Engineer: A tyrosine sits amid the helices of this site on the target, RNA polymerase sigma-54 factor RpoN from Bacillales, and the binder is a nanobody. Both are numbered sequentially along the chain shown, so antibody numbering schemes don't apply.

The target sequence: MDDFHCVEAALAGDDGALKTLHDRYVDHIFQYAYMSANNYHDAEEITQDVFLKMARALHTFRGDSSFKTWLFKISRHCVIDYYKKK

The starting nanobody: QVQLVESGGGSVQAGGSLRLSCAASGVTGSILEMGWFRQAPGKQREFVAAIIVDDGSPYYADSVKGRFTITRDNAKNTMYLQMDSLKPEDTAVYYCNALIDEPGEPFAPYWGQGTQVTVSS

The two are predicted to dock like this:
Amino acid sequence: MDDFHCVEAALAGDDGALKTLHDRYVDHIFQYAYMSANNYHDAEEITQDVFLKMARALHTFRGDSSFKTWLFKISRHCVIDYYKKK
Amino acid sequence: QVQLVESGGGSVQAGGSLRLSCAASGVTGSILEMGWFRQAPGKQREFVAAIIVDDGSPYYADSVKGRFTITRDNAKNTMYLQMDSLKPEDTAVYYCNALIDEPGEPFAPYWGQGTQVTVSS
């Protein structure tokens, strides 16, 4: 099931589809967060924040870009916020 | 195949300047972010600076703020790190890094081989 269909299913209440999106990207998001934070604990916190924001904002994904591009923008904002707080 | 090639490293006395370059080649997807990390002997790699490609926003580690400037040439997939007011503690191998959205490998990090910067007191 591609990302777009997973988003549609998750918005329709399929928690398994939301988990699929998380599992598909969590390792890549963690690698990005760890590269930026250079600290395991902070990278875990950033990663959790990304997926919390993803779940809360999922209804705003309109398919104008790939889901991975949309998720990266969320991830980048989380990393920028991390640097601003340090 | 994606390659990142650093250049511009060398030796300089404290208070001097160096300019690092990083050229990305072989990119078939989109570069999302480019940046610099450094590693001194016996220390963990640390973040130095990064630039977000789509809006050009730079951000810096506190230890280099006001002394280092990151810029990017959109036409060449090349970024630069201008390093001014160099200190002996800036001595390290500097690694170019890029976050690239390739088909089948989203958010893939790529690394250069590093360039040595040595600052003598």
């Amino acid at each position: 099931m591609d990302d777009f269909h997973c988003v549609e299913a998750a918005l329709a209440g399929d928690d398994g589809a939301l988990k699929t999106l998380h599992d598909r990207y969590v390792d890549h998001i963690f690698q990005y967060a760890y590269m930026s934070a250079n600290n395991y604990h902070d990278a875990e916190e950033i990663t959790q924040d990304v997926f919390l924001k993803m779940a809360r904002a999922l209804h705003t994904f309109r398919g104008d870009s790939s889901f991975k591009t949309w998720l990266f923008k969320i991830s980048r904002h989380c990393v920028i916020d991390y640097y601003k707080k340090k | 195949q994606v390659q990142l090639v650093e250049s511009g490293g060398g030796s300089v006395q404290a208070g001097g300047s160096l300019r690092l370059s990083c050229a990305a080649s072989g990119v078939t997807g989109s570069i999302l972010e480019m940046g610099w990390f450094r590693q001194a002997p016996g220390k963990q790699r640390e973040f130095v600076a990064a630039i977000i490609v789509d809006d050009g926003s730079p951000y810096y580690a506190d230890s280099v703020k006001g002394r280092f400037t990151i810029t990017r040439d959109n036409a060449k997939n090349t970024m630069y790190l201008q390093m001014d007011s160099l200190k002996p503690e800036d001595t390290a191998v500097y690694y170019c890094n890029a976050l690239i959205d390739e088909p089948g490998e989203p958010f893939a990090p790529y690394w250069g081989q590093g360039t040595q910067v040595t600052v003598s007191s």

Analyst: That tyrosine is the target's Y32, hydrogen-bonded to the binder's E33. Every structure and binding outcome here comes from computation rather than experiment.

Engineer: The binder's F107, in CDR3, lies against the target's H28, I29, K68 and F72. Does F107->W raise, lower or preserve predicted binding?

Analyst: It preserves it, so the start remains the running best. Tryptophan keeps those partners and reaches the target's L71, while the binder's Y59 meets the target's R76. Either aromatic ring apparently suits this patch.

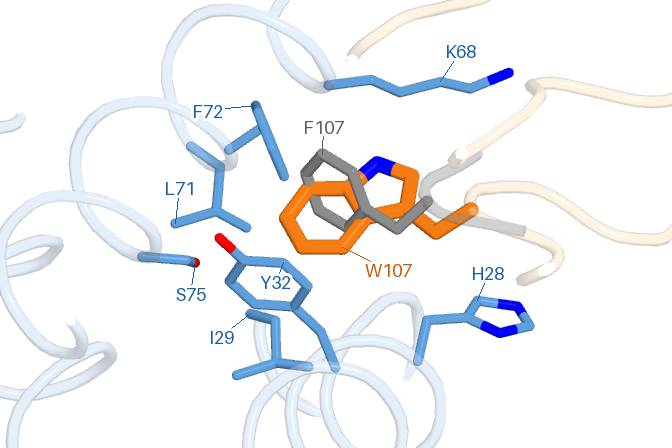
F107->W near the target's H28, I29, K68 and F72, with the old side chain gray, the new one orange and target residues blue. In every panel, a dashed line is a polar contact in that particular model; the discussion ignores those that don't recur across predictions.

Engineer: Take E33->I in CDR1, with E105->D and P106->I in CDR3. E33 bonds to the target's Y32, E105 has no lasting partner, and P106 grazes the target's H28 and K68. How does predicted binding shift, if at all?

Analyst: Downward, with no reliable pose. Isoleucine cannot make the hydrogen bond, a plausible cause, though the substitutions aren't separated.

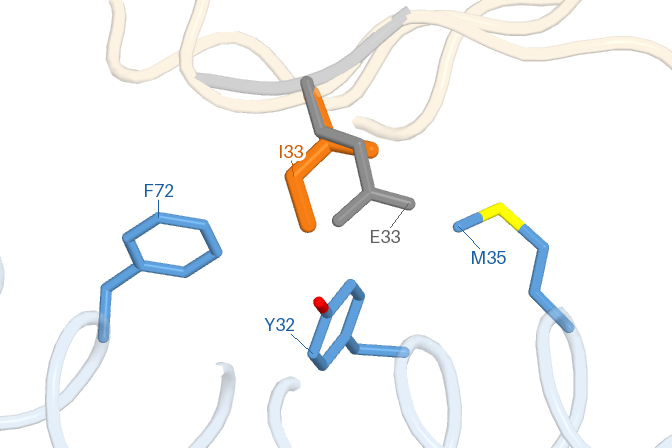
E33->I, laid onto the earlier pose, near the target's Y32, M35 and F72.

Engineer: Now D101->Y, E102->D and F107->I, all in CDR3. D101 forms a salt bridge with the target's K68, E102 has no steady contact, and F107 covers the patch by the target's F72. Is predicted binding stronger or weaker?

Analyst: Weaker, and the model cannot place the binder with confidence. A charge pair and an aromatic ring disappear together, and either could matter.

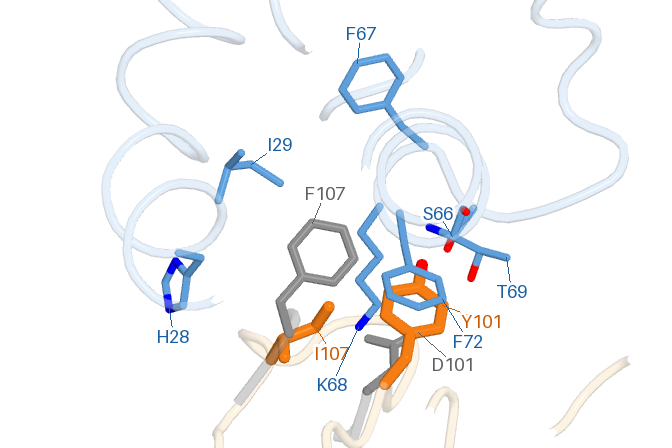
F107->I and D101->Y, laid onto the earlier pose, near the target's H28, K68 and F72.

Engineer: P109 in CDR3 only brushes the target's Q31 and M35. Is P109->G expected to raise, lower or preserve binding?

Analyst: Preserve it, so the running best stands. Glycine still skims M35, which suggests the proline ring contributes little.

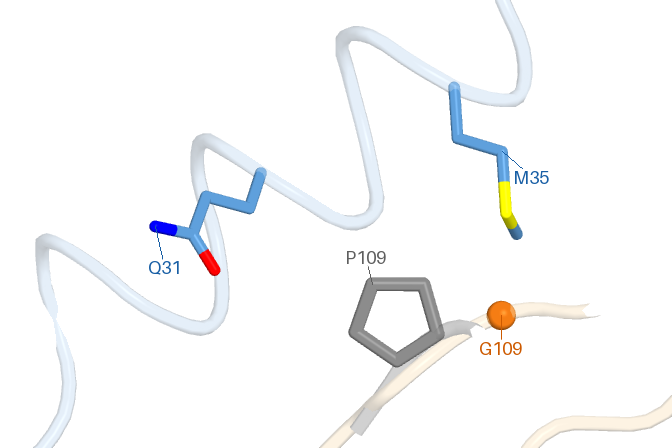
P109->G beside the target's Q31 and M35.

Engineer: Consider E102->T, F107->R and P109->T. Of these binder residues, only F107 makes substantial contact, around the target's I29, K68 and F72. Can you tell me how modelled binding shifts?

Analyst: It shifts downward, and the pose is uncertain. Arginine would bring positive charge into a largely nonpolar patch beside K68, but the threonines may share the blame.

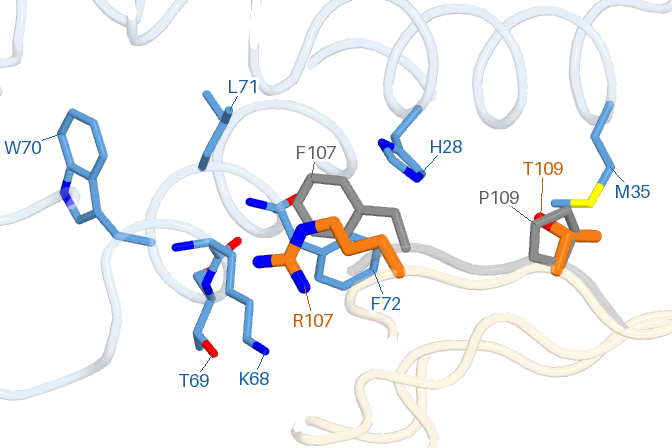
F107->R and P109->T, laid onto the earlier pose, near the target's H28, M35, K68 and F72.

Engineer: E33->F, E102->L and P106->W replace the binder's hydrogen-bond partner for the target's Y32, a free glutamate, and the proline skirting the target's H28 and K68. Stronger or weaker, as predicted?

Analyst: Weaker, with no dependable placement. Added hydrophobic bulk may fit poorly, or may fail to make up for the lost hydrogen bond.

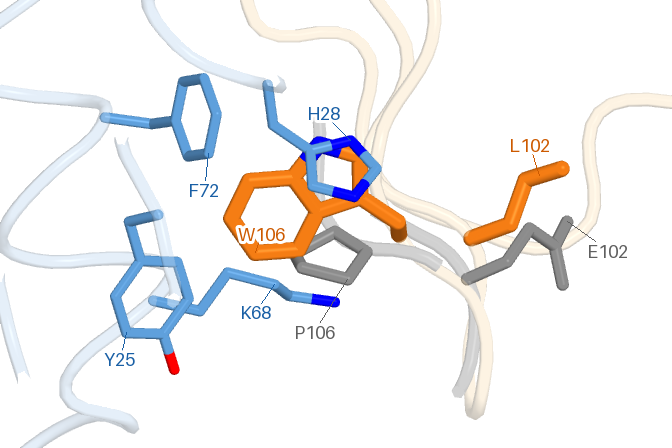
P106->W and E102->L with the target's Y25, H28, K68 and F72.

Engineer: N97 in CDR3 rests against the target's M35. Say whether N97->F raises, lowers or preserves computed binding.

Analyst: It preserves it, and asparagine stays. Phenylalanine also meets M35, and the binder's Y59 picks up the target's R76, but the ring brings no evident benefit.

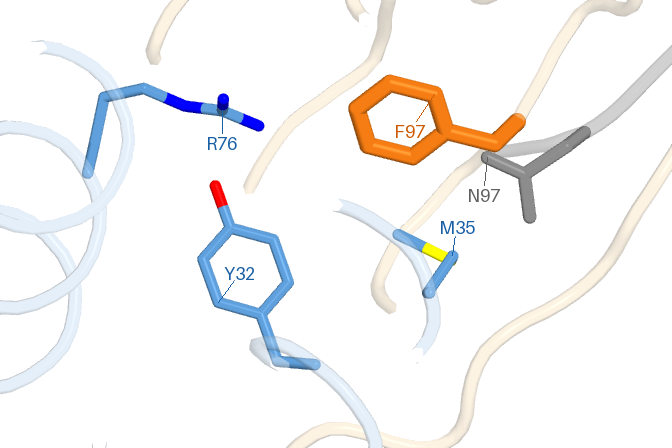
N97->F near the target's Y32, M35 and R76.

Engineer: What about E33->V alone, at the residue bonded to the target's Y32? Does predicted binding move?

Analyst: It moves downward, and no trustworthy pose emerges. This isolates the position: valine offers Y32 no polar partner, which this arrangement seems to need.

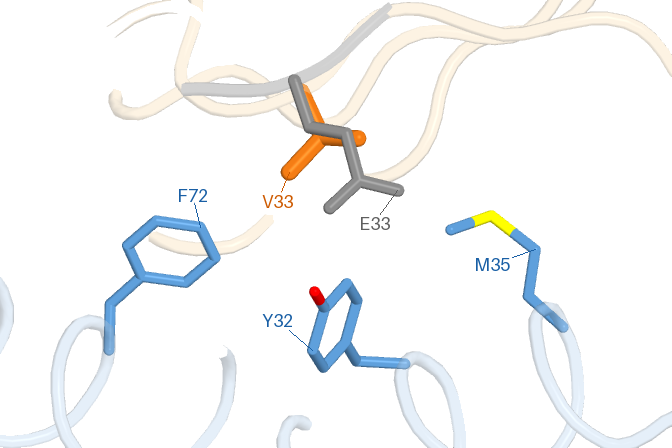
E33->V, laid onto the earlier pose, near the target's Y32, M35 and F72.

Engineer: The binder's L32, in CDR1, leans on the target's F72. Pick the word for L32->G's expected binding: stronger or weaker?

Analyst: Weaker, with the pose in doubt. Glycine removes nonpolar cover from F72 and may also loosen the loop.

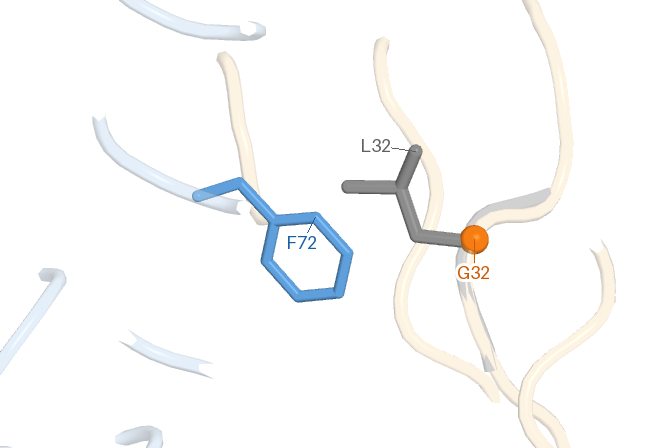
L32->G, laid onto the earlier pose, beside the target's F72.

Engineer: Try P106->I, F107->W and P109->I. The prolines lightly touch the target's H28, K68, Q31 and M35, flanking F107 on its patch. Do these raise, lower or preserve predicted binding?

Analyst: They raise it, and this design becomes the running best. W107 keeps the old partners, I106 lies against the target's Y25 and H28, and I109 against its Q31, Y32 and M35. The binder's E105 gains a backbone hydrogen bond with the target's K68. Since tryptophan alone is neutral, the gain probably involves one or both isoleucines filling out the interface.

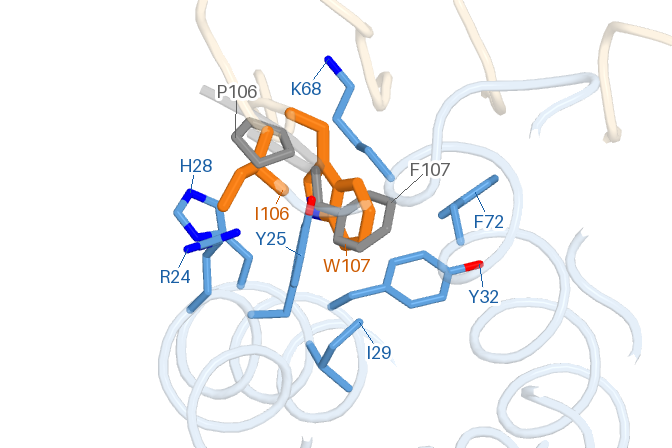
F107->W and P106->I near the target's Y25, H28, I29, K68 and F72.

Engineer: On that new running best, the binder's E33 still bonds to the target's Y32. How does modelled binding shift with E33->I alone?

Analyst: Sharply downward, leaving no credible pose. The extra CDR3 contacts apparently cannot compensate for leaving Y32 without its partner.

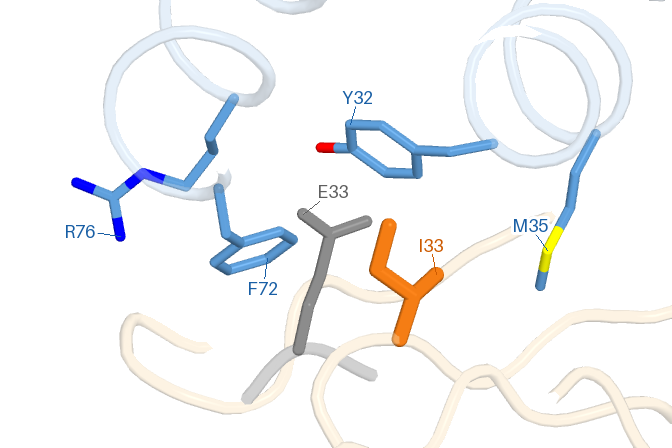
E33->I near the target's Y32, M35, F72 and R76.

Engineer: Combine E33->I with N97->P and E105->D. Besides E33's bond to the target's Y32, N97 now grazes the target's M35 and E105 has its backbone bond with K68. Is the prediction stronger or weaker?

Analyst: Much weaker, and the binder's position is unresolved. E33->I could account for that alone, though proline may also distort the strand leading into CDR3.

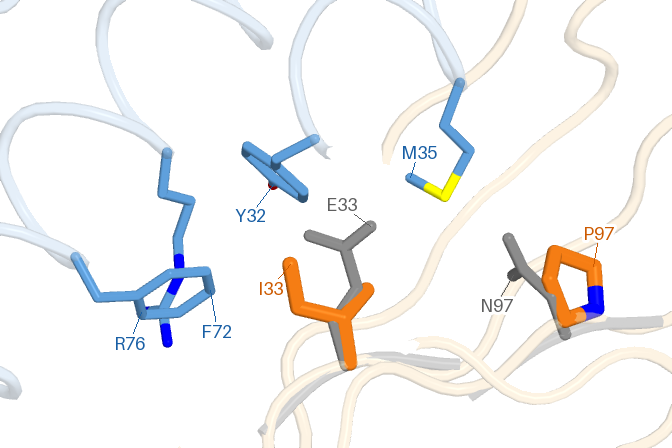
E33->I and N97->P, laid onto the earlier pose, near the target's Y32, M35 and R76.

Engineer: Next come L32->I, I52->Q and I109->P. L32 contacts the target's F72, I52 in CDR2 its R76, and I109 its Q31, Y32 and M35. Is computed binding raised, lowered or preserved?

Analyst: Greatly lowered, with no convincing pose. Restoring proline probably gives up I109's contacts, but the other substitutions can't be judged separately.

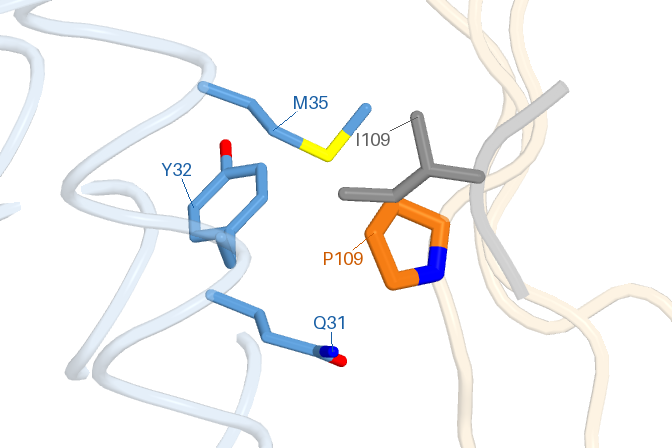
I109->P beside the target's Q31, Y32 and M35.

Engineer: Now E33->I, I52->Q and E105->D together. The old residues engage the target's Y32, R76 and K68, respectively. Which way does predicted binding shift, if any?

Analyst: Far upward, giving a new running best in a shifted pose. Q52 now hydrogen-bonds to the target's Y32, while I33 nestles against Y32 and M35. D105 makes a salt bridge with K68 and a backbone hydrogen bond with the target's H28.

In the binder's framework, F37 gains the target's Y34, and F47 moves from Y83 to M35 and S36. The binder's Y59 loses the target's I80, and L99 loses F72. My inference is that Q52 takes over E33's polar job, freeing position 33 to be hydrophobic. That fits the losses whenever E33 goes without Q52 present, though no design isolates the glutamine.

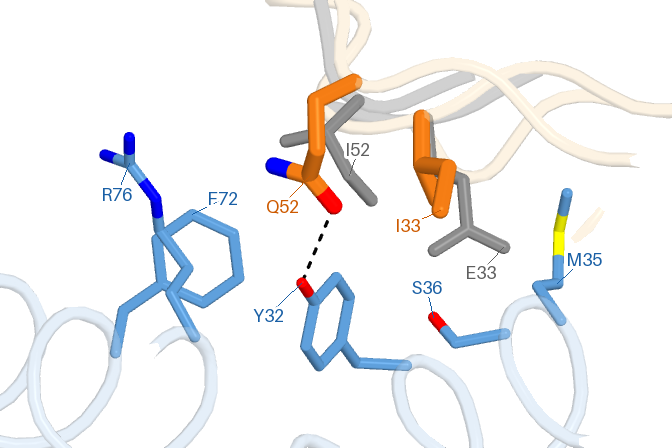
E33->I and I52->Q, with the old binder laid onto the new pose, near the target's Y32, M35 and R76.

Engineer: Y59 in CDR2 sits against the target's V79 and Y83. Is Y59->R predicted to bind more strongly or more weakly?

Analyst: Much more weakly. Arginine hydrogen-bonds to Y83 and the backbone of the target's S36, and CDR3 gains contacts. But V79 is no longer touched, the binder's F47 loses the target's S36 and A37, and the binder's D62 loses its backbone bond with the target's N38. New hydrogen bonds seemingly don't repay the lost aromatic fit.

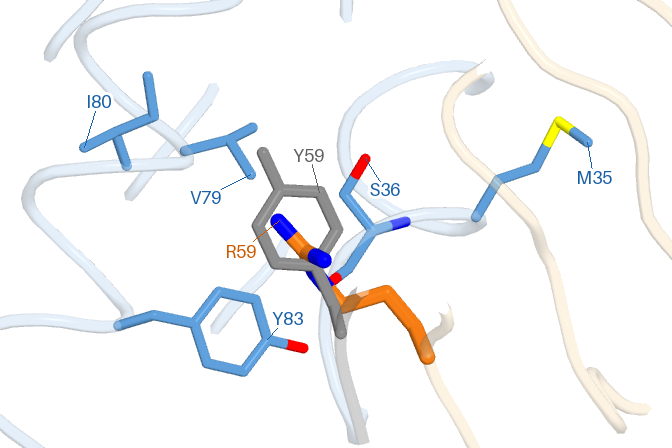
Y59->R near the target's S36, V79, I80 and Y83.

Engineer: Take G35->W, N97->F and W107->Q. The binder's G35, in CDR1, skims the target's M35, which N97 also contacts. W107 meets the target's H28, K68 and F72 and has a backbone bond with Q31. Do these raise, lower or preserve expected binding?

Analyst: They lower it steeply, and no pose is reliable. Losing the ring at 107 and crowding M35 are both plausible causes.

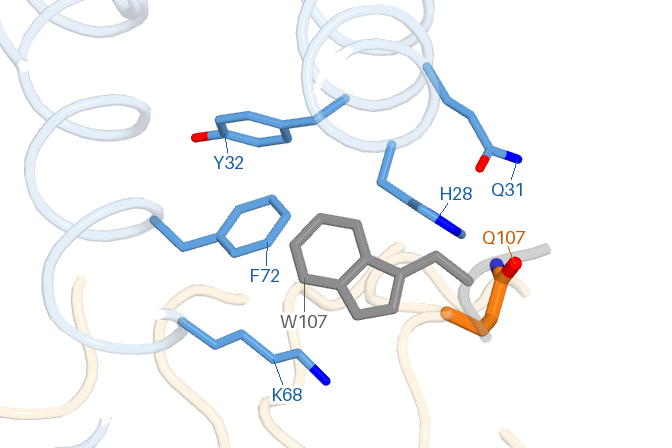
W107->Q near the target's H28, Q31, Y32, K68 and F72.

Engineer: The binder's E102 has no persistent target contact. Does E102->Q shift modelled binding at all?

Analyst: It shifts upward, and this becomes the running best. Q102 only brushes the target's K68. The binder's L99 gains the target's M35, and I106 gains Y25. D105 trades its salt bridge and H28 bond for a backbone bond with K68, and W107 loses its bond with Q31. Removing a charge may let this acidic loop resettle, but the contacts don't clearly explain the gain.

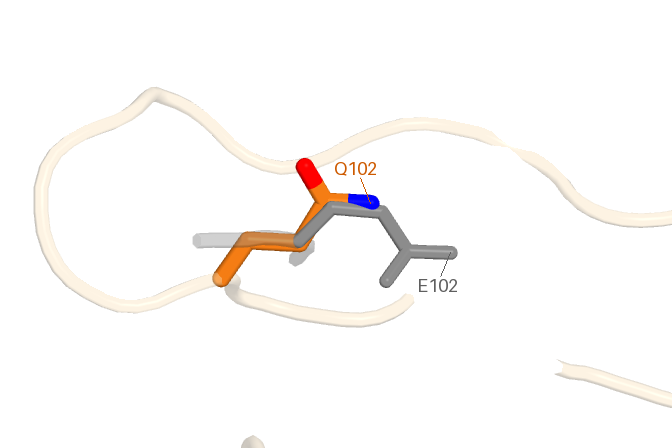
E102->Q, with no target residue close enough to be drawn.

Engineer: Consider Y59->D, N97->W and I109->M. Y59 contacts the target's V79 and Y83, N97 its M35, and I109 its Q31 and M35, with a backbone bond to Q31. Stronger or weaker in the prediction?

Analyst: Far weaker, without a settled pose. Aspartate, like arginine, replaces Y59's ring with a charge, a likely cost, though the other substitutions may contribute.

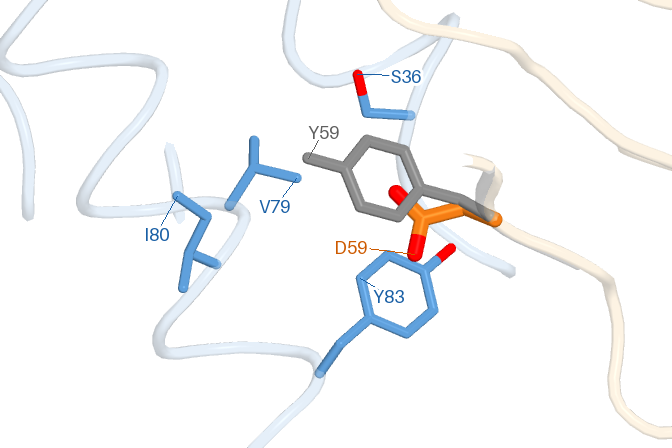
Y59->D, laid onto the earlier pose, near the target's S36, V79, I80 and Y83.

Engineer: Which design is best overall?

Analyst: The one carrying E33->I, I52->Q, E102->Q, E105->D, P106->I, F107->W and P109->I. It has a confidently modelled interface and is predicted to bind far better than the start.

Its sequence: QVQLVESGGGSVQAGGSLRLSCAASGVTGSILIMGWFRQAPGKQREFVAAIQVDDGSPYYADSVKGRFTITRDNAKNTMYLQMDSLKPEDTAVYYCNALIDQPGDIWAIYWGQGTQVTVSS

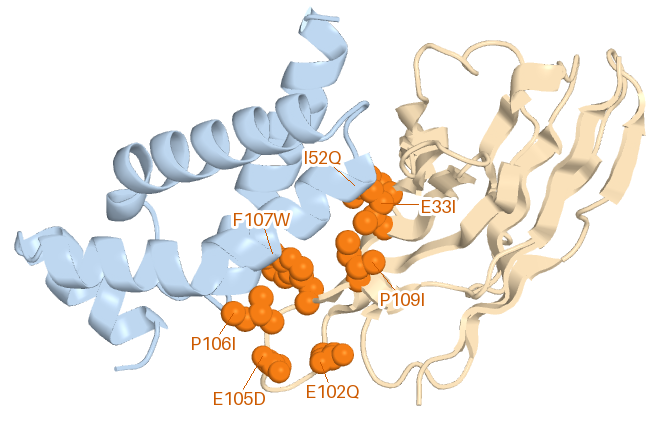
The whole final complex, with the target pale blue, the binder pale orange and side chains that differ from the start as orange spheres.

Engineer: What does this target want from a binder?

Analyst: The predictions favor a hydrogen-bond partner for the target's Y32, supplied here by Q52, with hydrophobic I33, L99 and I109 around the target's M35 and framework F37, F47 and W111 alongside. They favor an aromatic at binder position 107 against the target's H28, I29, K68 and F72, leucine at 32 on F72, and tyrosine at 59 on V79 and Y83. I106 extends the contact to the target's Y25.

The best model also pairs binder acids with target bases: D101 with K68, D54 and D55 with R76, and D62 with K86, though none is tested alone. At 102, neutral glutamine is preferred to glutamate.

The predictions argue against stripping the side chain at 32, putting a charge at 59 and, less certainly, dropping the ring at 107. Above all, they disfavor removing Y32's polar partner unless another residue takes its place.